# Designing an antibody Fv against cytidine deaminase: a review of the interface

The target is cytidine deaminase from the Terrabacteria group.

Target sequence: MKENLEKIIENSYSPYSEFKTSSIVKMKNGQEFIGVNVENASFKNGLCAEQVAIAAAVAEGYSKPDFEELHVYGISNSFTYPCFLCRQLLLEFFDLEKFVFIYKENGQVKKLKVSDLCPYPFDLEEVKND

Starting design, VH and VL, each numbered sequentially along its own chain: VH: EVQLQQSGGELAKPGASVKMSCKSSGYTFTDHYMHWAKQAAGAGLEWIGYITPESGITAYNAAFKGKATLAADKSSSTAYMAAAALTSEDSAVYYCARETERGYQYWGQGTTLTVSS VL: DVLMTQAPLTLPVSLGDQASISCRSSQAVLDSDGNTYLEWYLQKPGQSPALLIYKVSNRLSGVPDRFSGSGSGTDFTLKISRVEAEDLGVYYCFQNLLLPLTFGGGTKLEIK

Predicted structure:
Amino acid sequence: MKENLEKIIENSYSPYSEFKTSSIVKMKNGQEFIGVNVENASFKNGLCAEQVAIAAAVAEGYSKPDFEELHVYGISNSFTYPCFLCRQLLLEFFDLEKFVFIYKENGQVKKLKVSDLCPYPFDLEEVKND
Amino acid sequence: EVQLQQSGGELAKPGASVKMSCKSSGYTFTDHYMHWAKQAAGAGLEWIGYITPESGITAYNAAFKGKATLAADKSSSTAYMAAAALTSEDSAVYYCARETERGYQYWGQGTTLTVSS
Amino acid sequence: DVLMTQAPLTLPVSLGDQASISCRSSQAVLDSDGNTYLEWYLQKPGQSPALLIYKVSNRLSGVPDRFSGSGSGTDFTLKISRVEAEDLGVYYCFQNLLLPLTFGGGTKLEIK
Repeated sequence: MKENLEKIIENSYSPYSEFKTSSIVKMKNGQEFIGVNVENASFKNGLCAEQVAIAAAVAEGYSKPDFEELHVYGISNSFTYPCFLCRQLLLEFFDLEKFVFIYKENGQVKKLKVSDLCPYPFDLEEVKND
Repeated sequence: EVQLQQSGGELAKPGASVKMSCKSSGYTFTDHYMHWAKQAAGAGLEWIGYITPESGITAYNAAFKGKATLAADKSSSTAYMAAAALTSEDSAVYYCARETERGYQYWGQGTTLTVSS
Repeated sequence: DVLMTQAPLTLPVSLGDQASISCRSSQAVLDSDGNTYLEWYLQKPGQSPALLIYKVSNRLSGVPDRFSGSGSGTDFTLKISRVEAEDLGVYYCFQNLLLPLTFGGGTKLEIK
């Protein structure tokens, strides 16, 4: 997995921060979708690697409950956690018990659950049924 | 009422292979990840890896990569661990454990593997 | 790999005593929100391990309040305020964050 994340990260468009990230989503059927960060001069318009990977899967017709694992890599001496917007996408498409793997440049890997990243989930099913 | 029922003890010769089972009941087998751990006699616990029962995705501790193989059968709600090229160092009790949001709350009773030297 | 070091290896006690078990990790096992993924397990003689405490200090439902977990950074402690016979066995700390997931070497709580 890390080798694949390292290959695709070279395609990161990060001229403003010079901070490269890559992501792979694994589907329950074994399909994988990739993403890299795509920066913009206004950082508000940038796309996270996780967003790109999840959007690619949705574009192929996948939805909840099809998502199994998220893998995230950043070229850094520290772990690159999903941002707030990406955590909201995780809640939309992943069940709470699914694993998120965060890879550090030195080869260390953190395993978290979606519930660990999102301790106060917004439950759309409760809102829709109210 | 969640139960993990492991297969009976195994006696094997060096170089052989073994396959042990962990049958789940009292919950939906595909909703939770299954982990495996090894406990050699007089030693502590060692994490082997996990399997996602619905999709068959696995991850292994590097120490067990090539030694252990994890599998799941959705139709029988059973997880499996196979070990190959056995040596006396593979003699241990092997546990399956179901992950919850709070850790390994449910454990099988263990399967004892004895590899004759 | 994160090395989990427990002390002491054997802890002889009298019933009713306070017991204290230490666990040190070779590096921090925390996420960006400050959660520390440190768990404690008890393995009673002839039984499977049983989860006592998750995320440093949270007791699993049904675990007596005489068990308390504490610590931060790389140093963690499990305390038993008044040891009972059912508390005897081997205690393991476990880090559930950094791959490979790793157990401490264990601390055997036994009668003096």

Every structure and every outcome described here is computed; none has been measured in an experiment.

## CDR-H2 over F99 and F101, and the CDR-L3 edge

The first variant is VH Y50V / VL D31V. In the parent sequence, VH Y50 in CDR-H2 packs on the target's F99 and F101 and hydrogen-bonds to its E69, while VL D31 in CDR-L1 packs on the target's Y81. The result is a large predicted loss, and the parent sequence stays. The model no longer settles on a confident placement of the antibody, so no new contacts can be read. Valine has neither an aromatic ring nor a hydroxyl, so it probably cannot replace what Y50 does between two phenylalanines and an acid. Since D31 changes too, the loss cannot be pinned on either position.

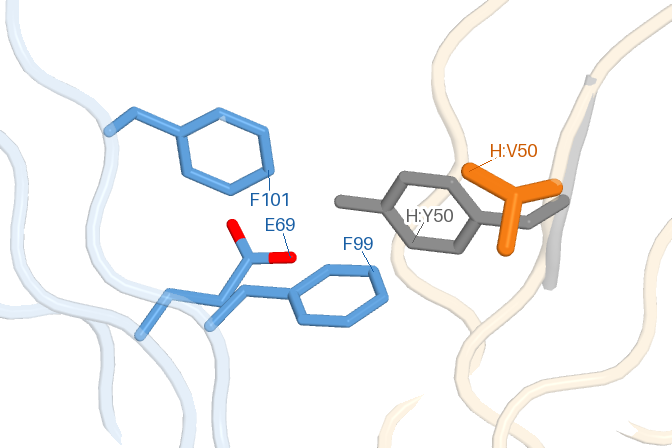
VH Y50V modelled on the parent pose, with the old side chain in gray, the new one in orange and the target's E69, F99 and F101 in blue. In every panel, a dashed line is a polar contact in that particular model; the text follows the consensus of the predictions, so the two can differ.

The next variant, VL N96Q / VL L98Y, sits wholly in CDR-L3. N96 hydrogen-bonds to the target's K111, and L98 packs on its F79 and K110. Again the prediction is a large loss, with no reliable placement, and the parent sequence is unchanged. Both new side chains are larger than the old ones, and tyrosine brings a polar hydroxyl to a spot held by a purely hydrophobic leucine. Either could plausibly disturb this edge; the pair does not show which one does.

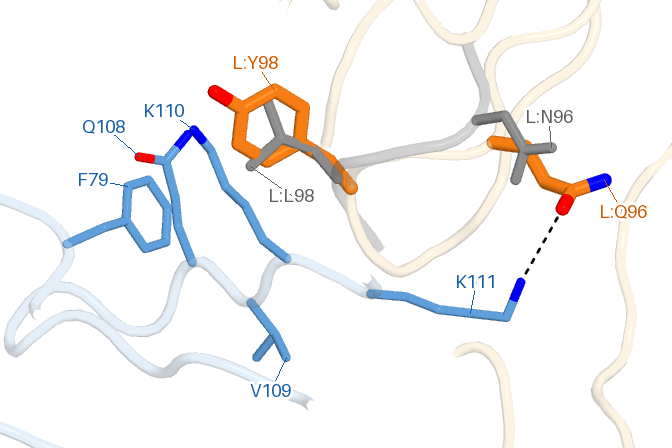
VL N96Q and L98Y near the target's F79, Q108, V109, K110 and K111.

## CDR-H3 facing K111 and K113

VH S55Q / VH E99I changes one residue in CDR-H2 and one in CDR-H3. S55 packs on the target's K28 and E68 and hydrogen-bonds to E68. E99 packs on F99 and forms salt bridges with K111 and K113. This variant takes a large predicted loss and is not carried forward. The modelled complex is too uncertain to supply new contacts. Isoleucine has no charge to offer two lysines, which is a likely part of the problem, though glutamine at 55 may contribute as well.

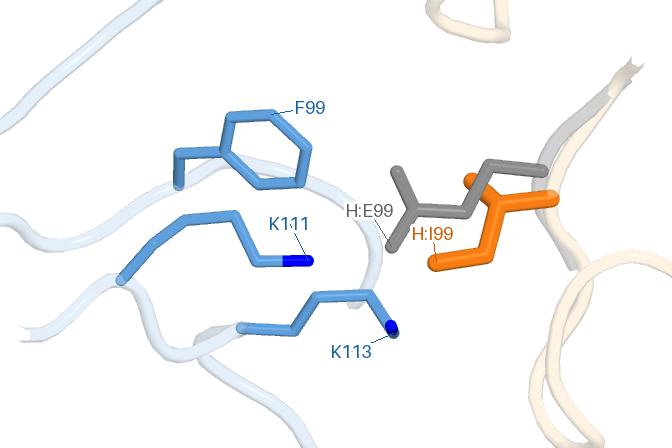
VH E99I modelled on the parent pose, beside the target's F99, K111 and K113.

VH E99T / VL L98W returns to two positions already seen. E99 is the salt-bridge partner of the target's K111 and K113, and VL L98 covers F79 and K110. The predicted loss is large once more, and the parent sequence holds its place. No trustworthy pose comes out of the modelling. Threonine is polar but uncharged, so the attraction to the lysines would be gone. Tryptophan is much bulkier than leucine, and its share of the loss remains open.

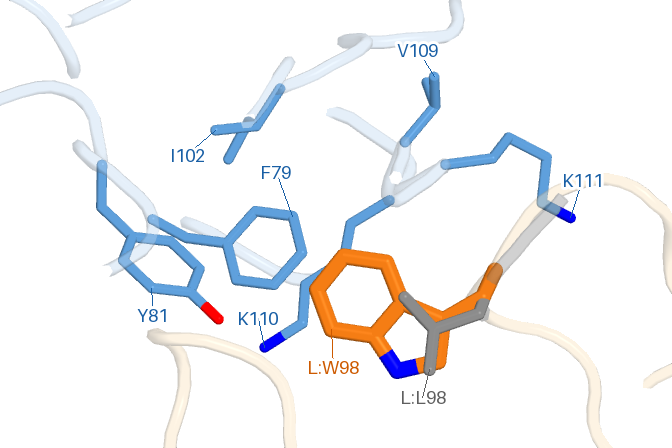
VL L98W modelled on the parent pose, with the target's F79, Y81, I102, V109, K110 and K111.

In VH E101D / VL Y37L, the first residue lies in CDR-H3 and makes only slight contact with the target's K113 and S115. The second, in CDR-L1, packs on L112 and D116. The variant is set aside after a large predicted loss, its docking too poorly defined to interpret. Aspartate keeps the negative charge of glutamate, whereas leucine gives up both the ring and the hydroxyl of tyrosine. That makes Y37L the more suspect change, but only by inference, because the two are not separated.

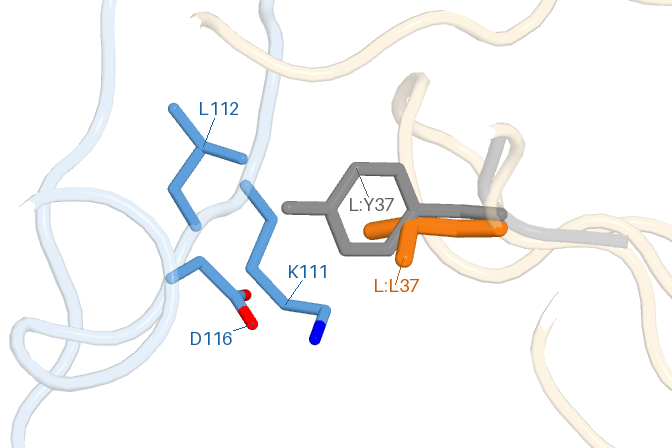
VL Y37L near the target's K111, L112 and D116.

VH E99F is a single change, so whatever follows belongs to position 99. The glutamate it replaces packs on the target's F99 and pairs with K111 and K113. A large predicted loss follows, and E99 stays in the parent sequence. The model finds no dependable arrangement for the complex. Phenylalanine might have been expected to suit the neighbouring F99, yet it cannot answer the lysines' positive charge. The simplest reading is that charge matters more here than added aromatic surface.

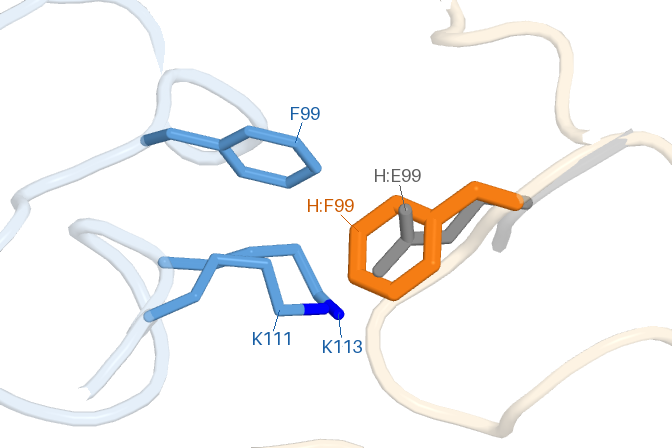
VH E99F modelled on the parent pose, with the target's F99, K111 and K113.

## CDR-H2 and CDR-H1 around K28 and E68

VH E54F / VL L101Q pairs a charged CDR-H2 residue with a peripheral one in CDR-L3. E54 packs on the target's K28 and forms a salt bridge with it; L101 makes only marginal contact with K111. The prediction is a large loss, and the parent sequence carries on. With the complex poorly resolved, the new contacts are unknown. Phenylalanine removes the negative charge that K28 was paired with, a reasonable explanation, though L101Q cannot be excluded.

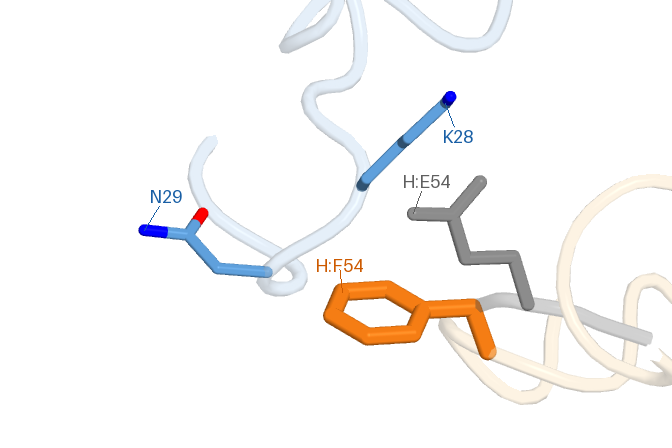
VH E54F near the target's K28 and N29.

VH Y33L / VH E99T touches CDR-H1 and CDR-H3 together. The side chain of Y33 hydrogen-bonds to the target's E68, including its backbone, and packs on E68, K98 and F99. E99 packs on F99 and holds K111 and K113 by charge. This variant also suffers a large predicted loss and goes no further. The antibody's position on the target becomes uncertain. Leucine cannot hydrogen-bond through its side chain, and threonine carries no charge, so both changes probably remove useful polar contacts.

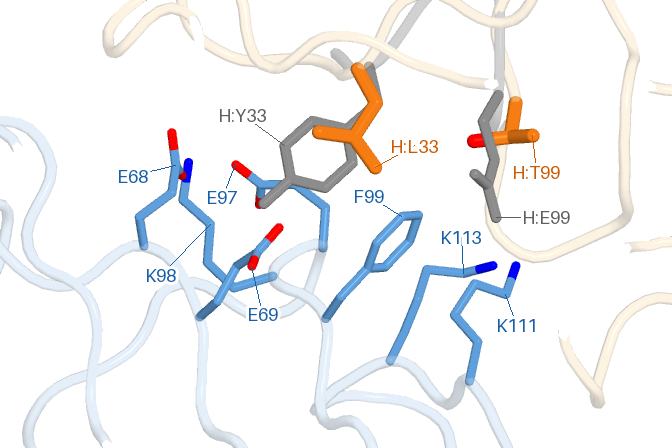
VH Y33L and E99T modelled on the parent pose, with the target's E68, E69, E97, K98, F99, K111 and K113.

VH S55N stands alone, which makes it informative about CDR-H2. S55 packs on the target's K28 and E68 and hydrogen-bonds to E68. Despite the modest look of the change, the predicted loss is large, and serine is retained. The new contacts cannot be read, since the model has no firm placement to offer. Asparagine is polar and able to hydrogen-bond, so polarity alone does not seem to be enough. Its greater size is the likelier difficulty.

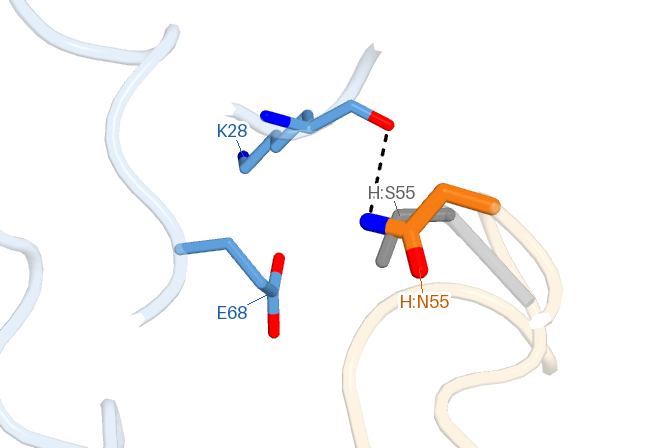
VH S55N near the target's K28 and E68.

VH S55N / VL L98K combines that same asparagine with a lysine in CDR-L3, where L98 packs on the target's F79 and K110. The outcome is another large predicted loss, leaving the parent sequence as it was. As with S55N alone, the modelled complex is ill-defined. Lysine would bring positive charge toward the target's K110, an unfavourable pairing in principle. Because S55N already produces a large loss by itself, however, this variant says little about L98K.

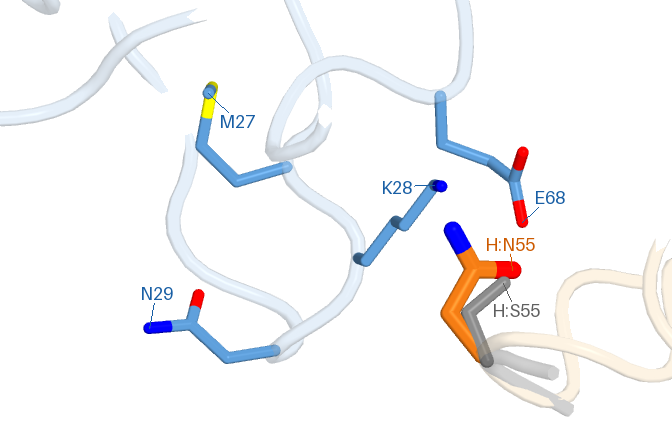
VH S55N modelled on the parent pose, with the target's M27, K28, N29 and E68.

VH S55Y / VL S32G tests a much larger residue at 55 and removes a side chain from CDR-L1. S55 has the K28 and E68 contacts already described; S32 packs on the target's Y81 and hydrogen-bonds to R87. The predicted loss is large, and neither change is kept. No confident set of contacts emerges. Tyrosine may be too big for the space serine occupies, while glycine has no side chain with which to keep the bond to R87. The two effects cannot be divided.

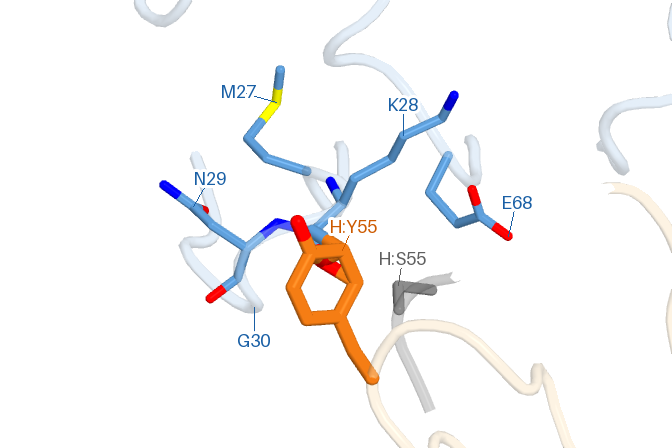
VH S55Y near the target's M27, K28, N29, G30 and E68.

## CDR-L1, CDR-L3 and the strand from Q108 to K113

VL L30R / VL L99M alters two light-chain residues. L30, in CDR-L1, contacts the target's K110 through a backbone hydrogen bond. L99, in CDR-L3, packs on F101, V109 and K111 and shares a backbone-to-backbone hydrogen bond with V109. Here there is a predicted gain, and both changes enter the parent sequence. R30 and M99 keep all of those contacts, and the unchanged VL L101 now packs on K111. Methionine is hydrophobic like leucine, which fits the preserved packing. The contacts do not show where the gain comes from, or which change supplies it.

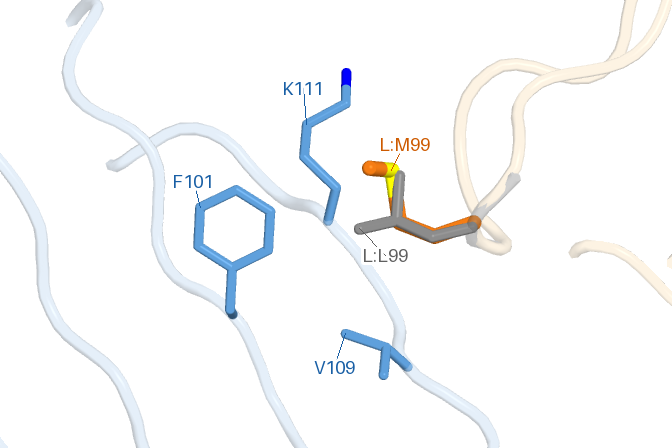
VL L99M near the target's F101, V109 and K111.

VH T100S / VL L98F builds on that new parent sequence. T100, in CDR-H3, only grazes the target's K113, and L98 now packs on K110 alone. The variant shows a further predicted gain, and both changes are carried forward. S100 forms a backbone hydrogen bond to K113, as does the unchanged VH E101. F98 packs on F79 and Q108 as well as K110, plausibly because its larger, aromatic side chain covers more surface. One less welcome feature is that VH E54 now lies close to the target's E68, which has the same charge. Credit belongs to the pair, not to either change.

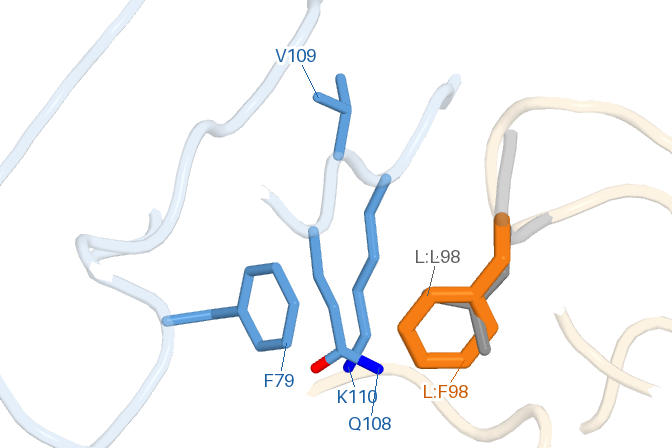
VL L98F near the target's F79, Q108, V109 and K110.

## CDR-H1 near E97, and CDR-H2 against K28 and E68

VH D31E is a conservative change in CDR-H1, at a residue that makes only slight contact with the target's E97. It brings no predicted change worth the name, and the parent sequence keeps aspartate. Glutamate has the same glancing contact with E97. With the charge the same and the position peripheral, a neutral result is unsurprising.

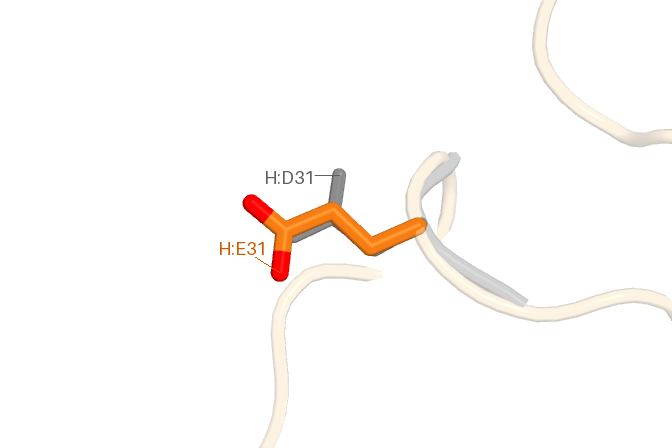
VH D31E, with no target residue close enough to be drawn.

VH T52V / VL Y37F takes a hydroxyl away from each chain. T52, in CDR-H2, packs on the target's E68; Y37, in CDR-L1, packs on L112 and D116. The outcome is a large predicted loss, so neither change is adopted. V52 and F37 keep their listed packing, but contacts weaken nearby: VH Y33 loses its hydrogen bond to the backbone of E68, VH S55 loses its hydrogen bond to E68, and VH H35 no longer packs on F99. Reduced polarity around E68 may play a part, but the contacts do not settle how much each change costs.

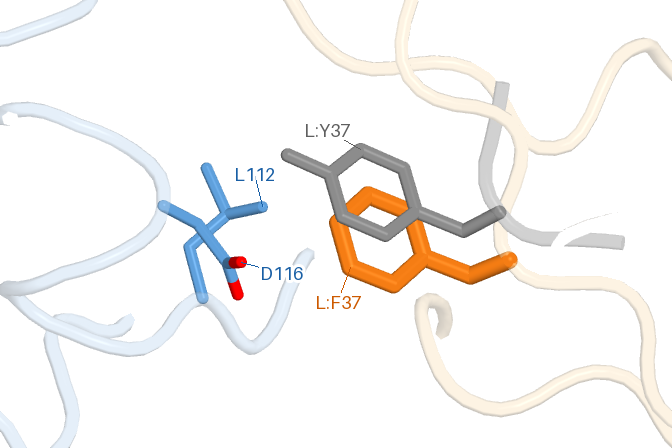
VL Y37F near the target's L112 and D116.

VH E54D shortens the CDR-H2 acid that packs on the target's K28 and forms a salt bridge with it, while also lying near E68. Predicted binding is about level with the parent sequence, which is left as it is. D54 preserves both contacts with K28, and the close approach to E68 is no longer seen. Keeping the negative charge probably accounts for the tolerance; easing the like-charge contact brings no clear benefit.

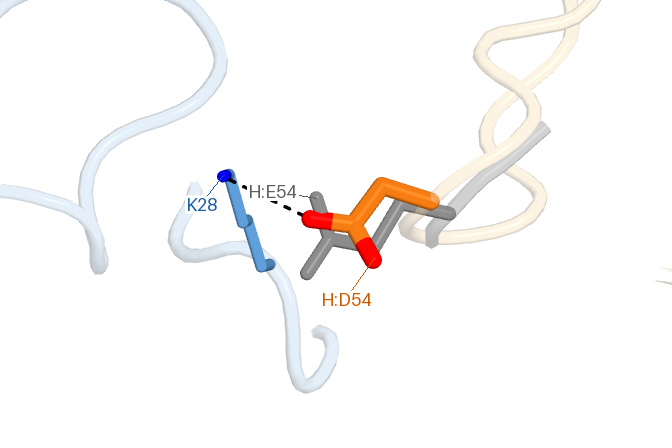
VH E54D near the target's K28.

VH T52P changes the CDR-H2 threonine that packs on the target's E68, this time alone. It gives a predicted gain, and proline joins the parent sequence. P52 still packs on E68, and VH I57 adds packing on K28. Yet VH Y33 loses both its packing on E68 and its hydrogen bond to that residue's backbone, and VH H35 loses its packing on F99. On balance the contacts do not explain the improvement.

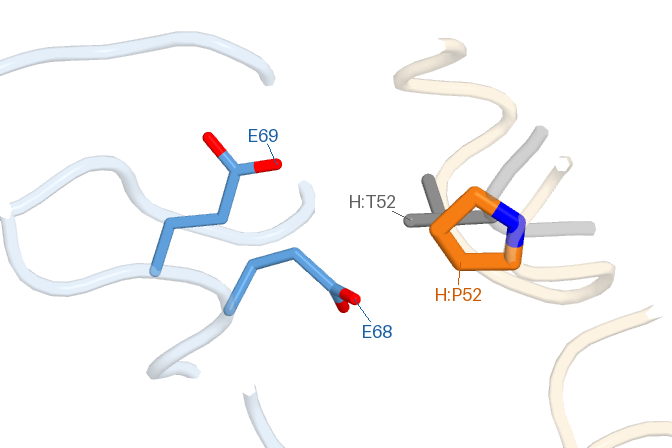
VH T52P near the target's E68 and E69.

## The assembled design

The best design overall carries VH T52P and T100S with VL L30R, L98F and L99M. Against the starting design it shows a large predicted gain, with a confidently modelled interface.

Final design, VH and VL: VH: EVQLQQSGGELAKPGASVKMSCKSSGYTFTDHYMHWAKQAAGAGLEWIGYIPPESGITAYNAAFKGKATLAADKSSSTAYMAAAALTSEDSAVYYCARESERGYQYWGQGTTLTVSS VL: DVLMTQAPLTLPVSLGDQASISCRSSQAVRDSDGNTYLEWYLQKPGQSPALLIYKVSNRLSGVPDRFSGSGSGTDFTLKISRVEAEDLGVYYCFQNLFMPLTFGGGTKLEIK

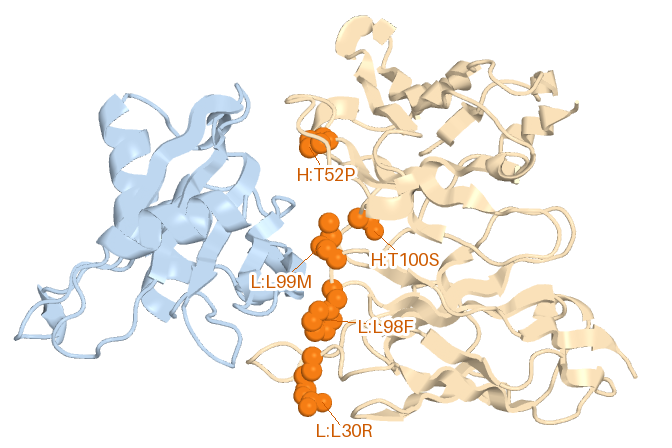
The whole final complex, with the target in pale blue, the binder in pale orange and the side chains that differ from the start as orange spheres.

## What this target wants from a binder

The predictions favor a binder that answers the target's lysines with acids. VH E99 is the clearest case: phenylalanine alone brings a large predicted loss, and isoleucine and threonine fail in company. At VH 54, facing K28, aspartate serves about as well as glutamate, while the uncharged phenylalanine loses alongside another change.

Around E68, the predictions favor a small serine at VH 55. Asparagine alone is costly, and the larger glutamine and tyrosine also appear in losing pairs. VH 52 accepts proline; valine's loss is shared with VL Y37F. Tyrosines at VH 33 and VH 50 supply both ring and hydroxyl near E68, E69 and F99, and are best kept, though their replacements were never tested alone.

On the light chain, hydrophobic residues suit VL 98 and 99, with phenylalanine and methionine part of winning pairs. Tyrosine, tryptophan and lysine at 98 appear only in losing combinations, so caution is wiser than a firm ban. VL Y37, against L112 and D116, is also worth keeping, since leucine and phenylalanine both coincide with large losses. VL D31, S32 and N96 deserve the same provisional respect.

What to avoid, on these predictions, is stripping charge from VH E99 or enlarging VH S55. The most useful next tests would separate the paired changes.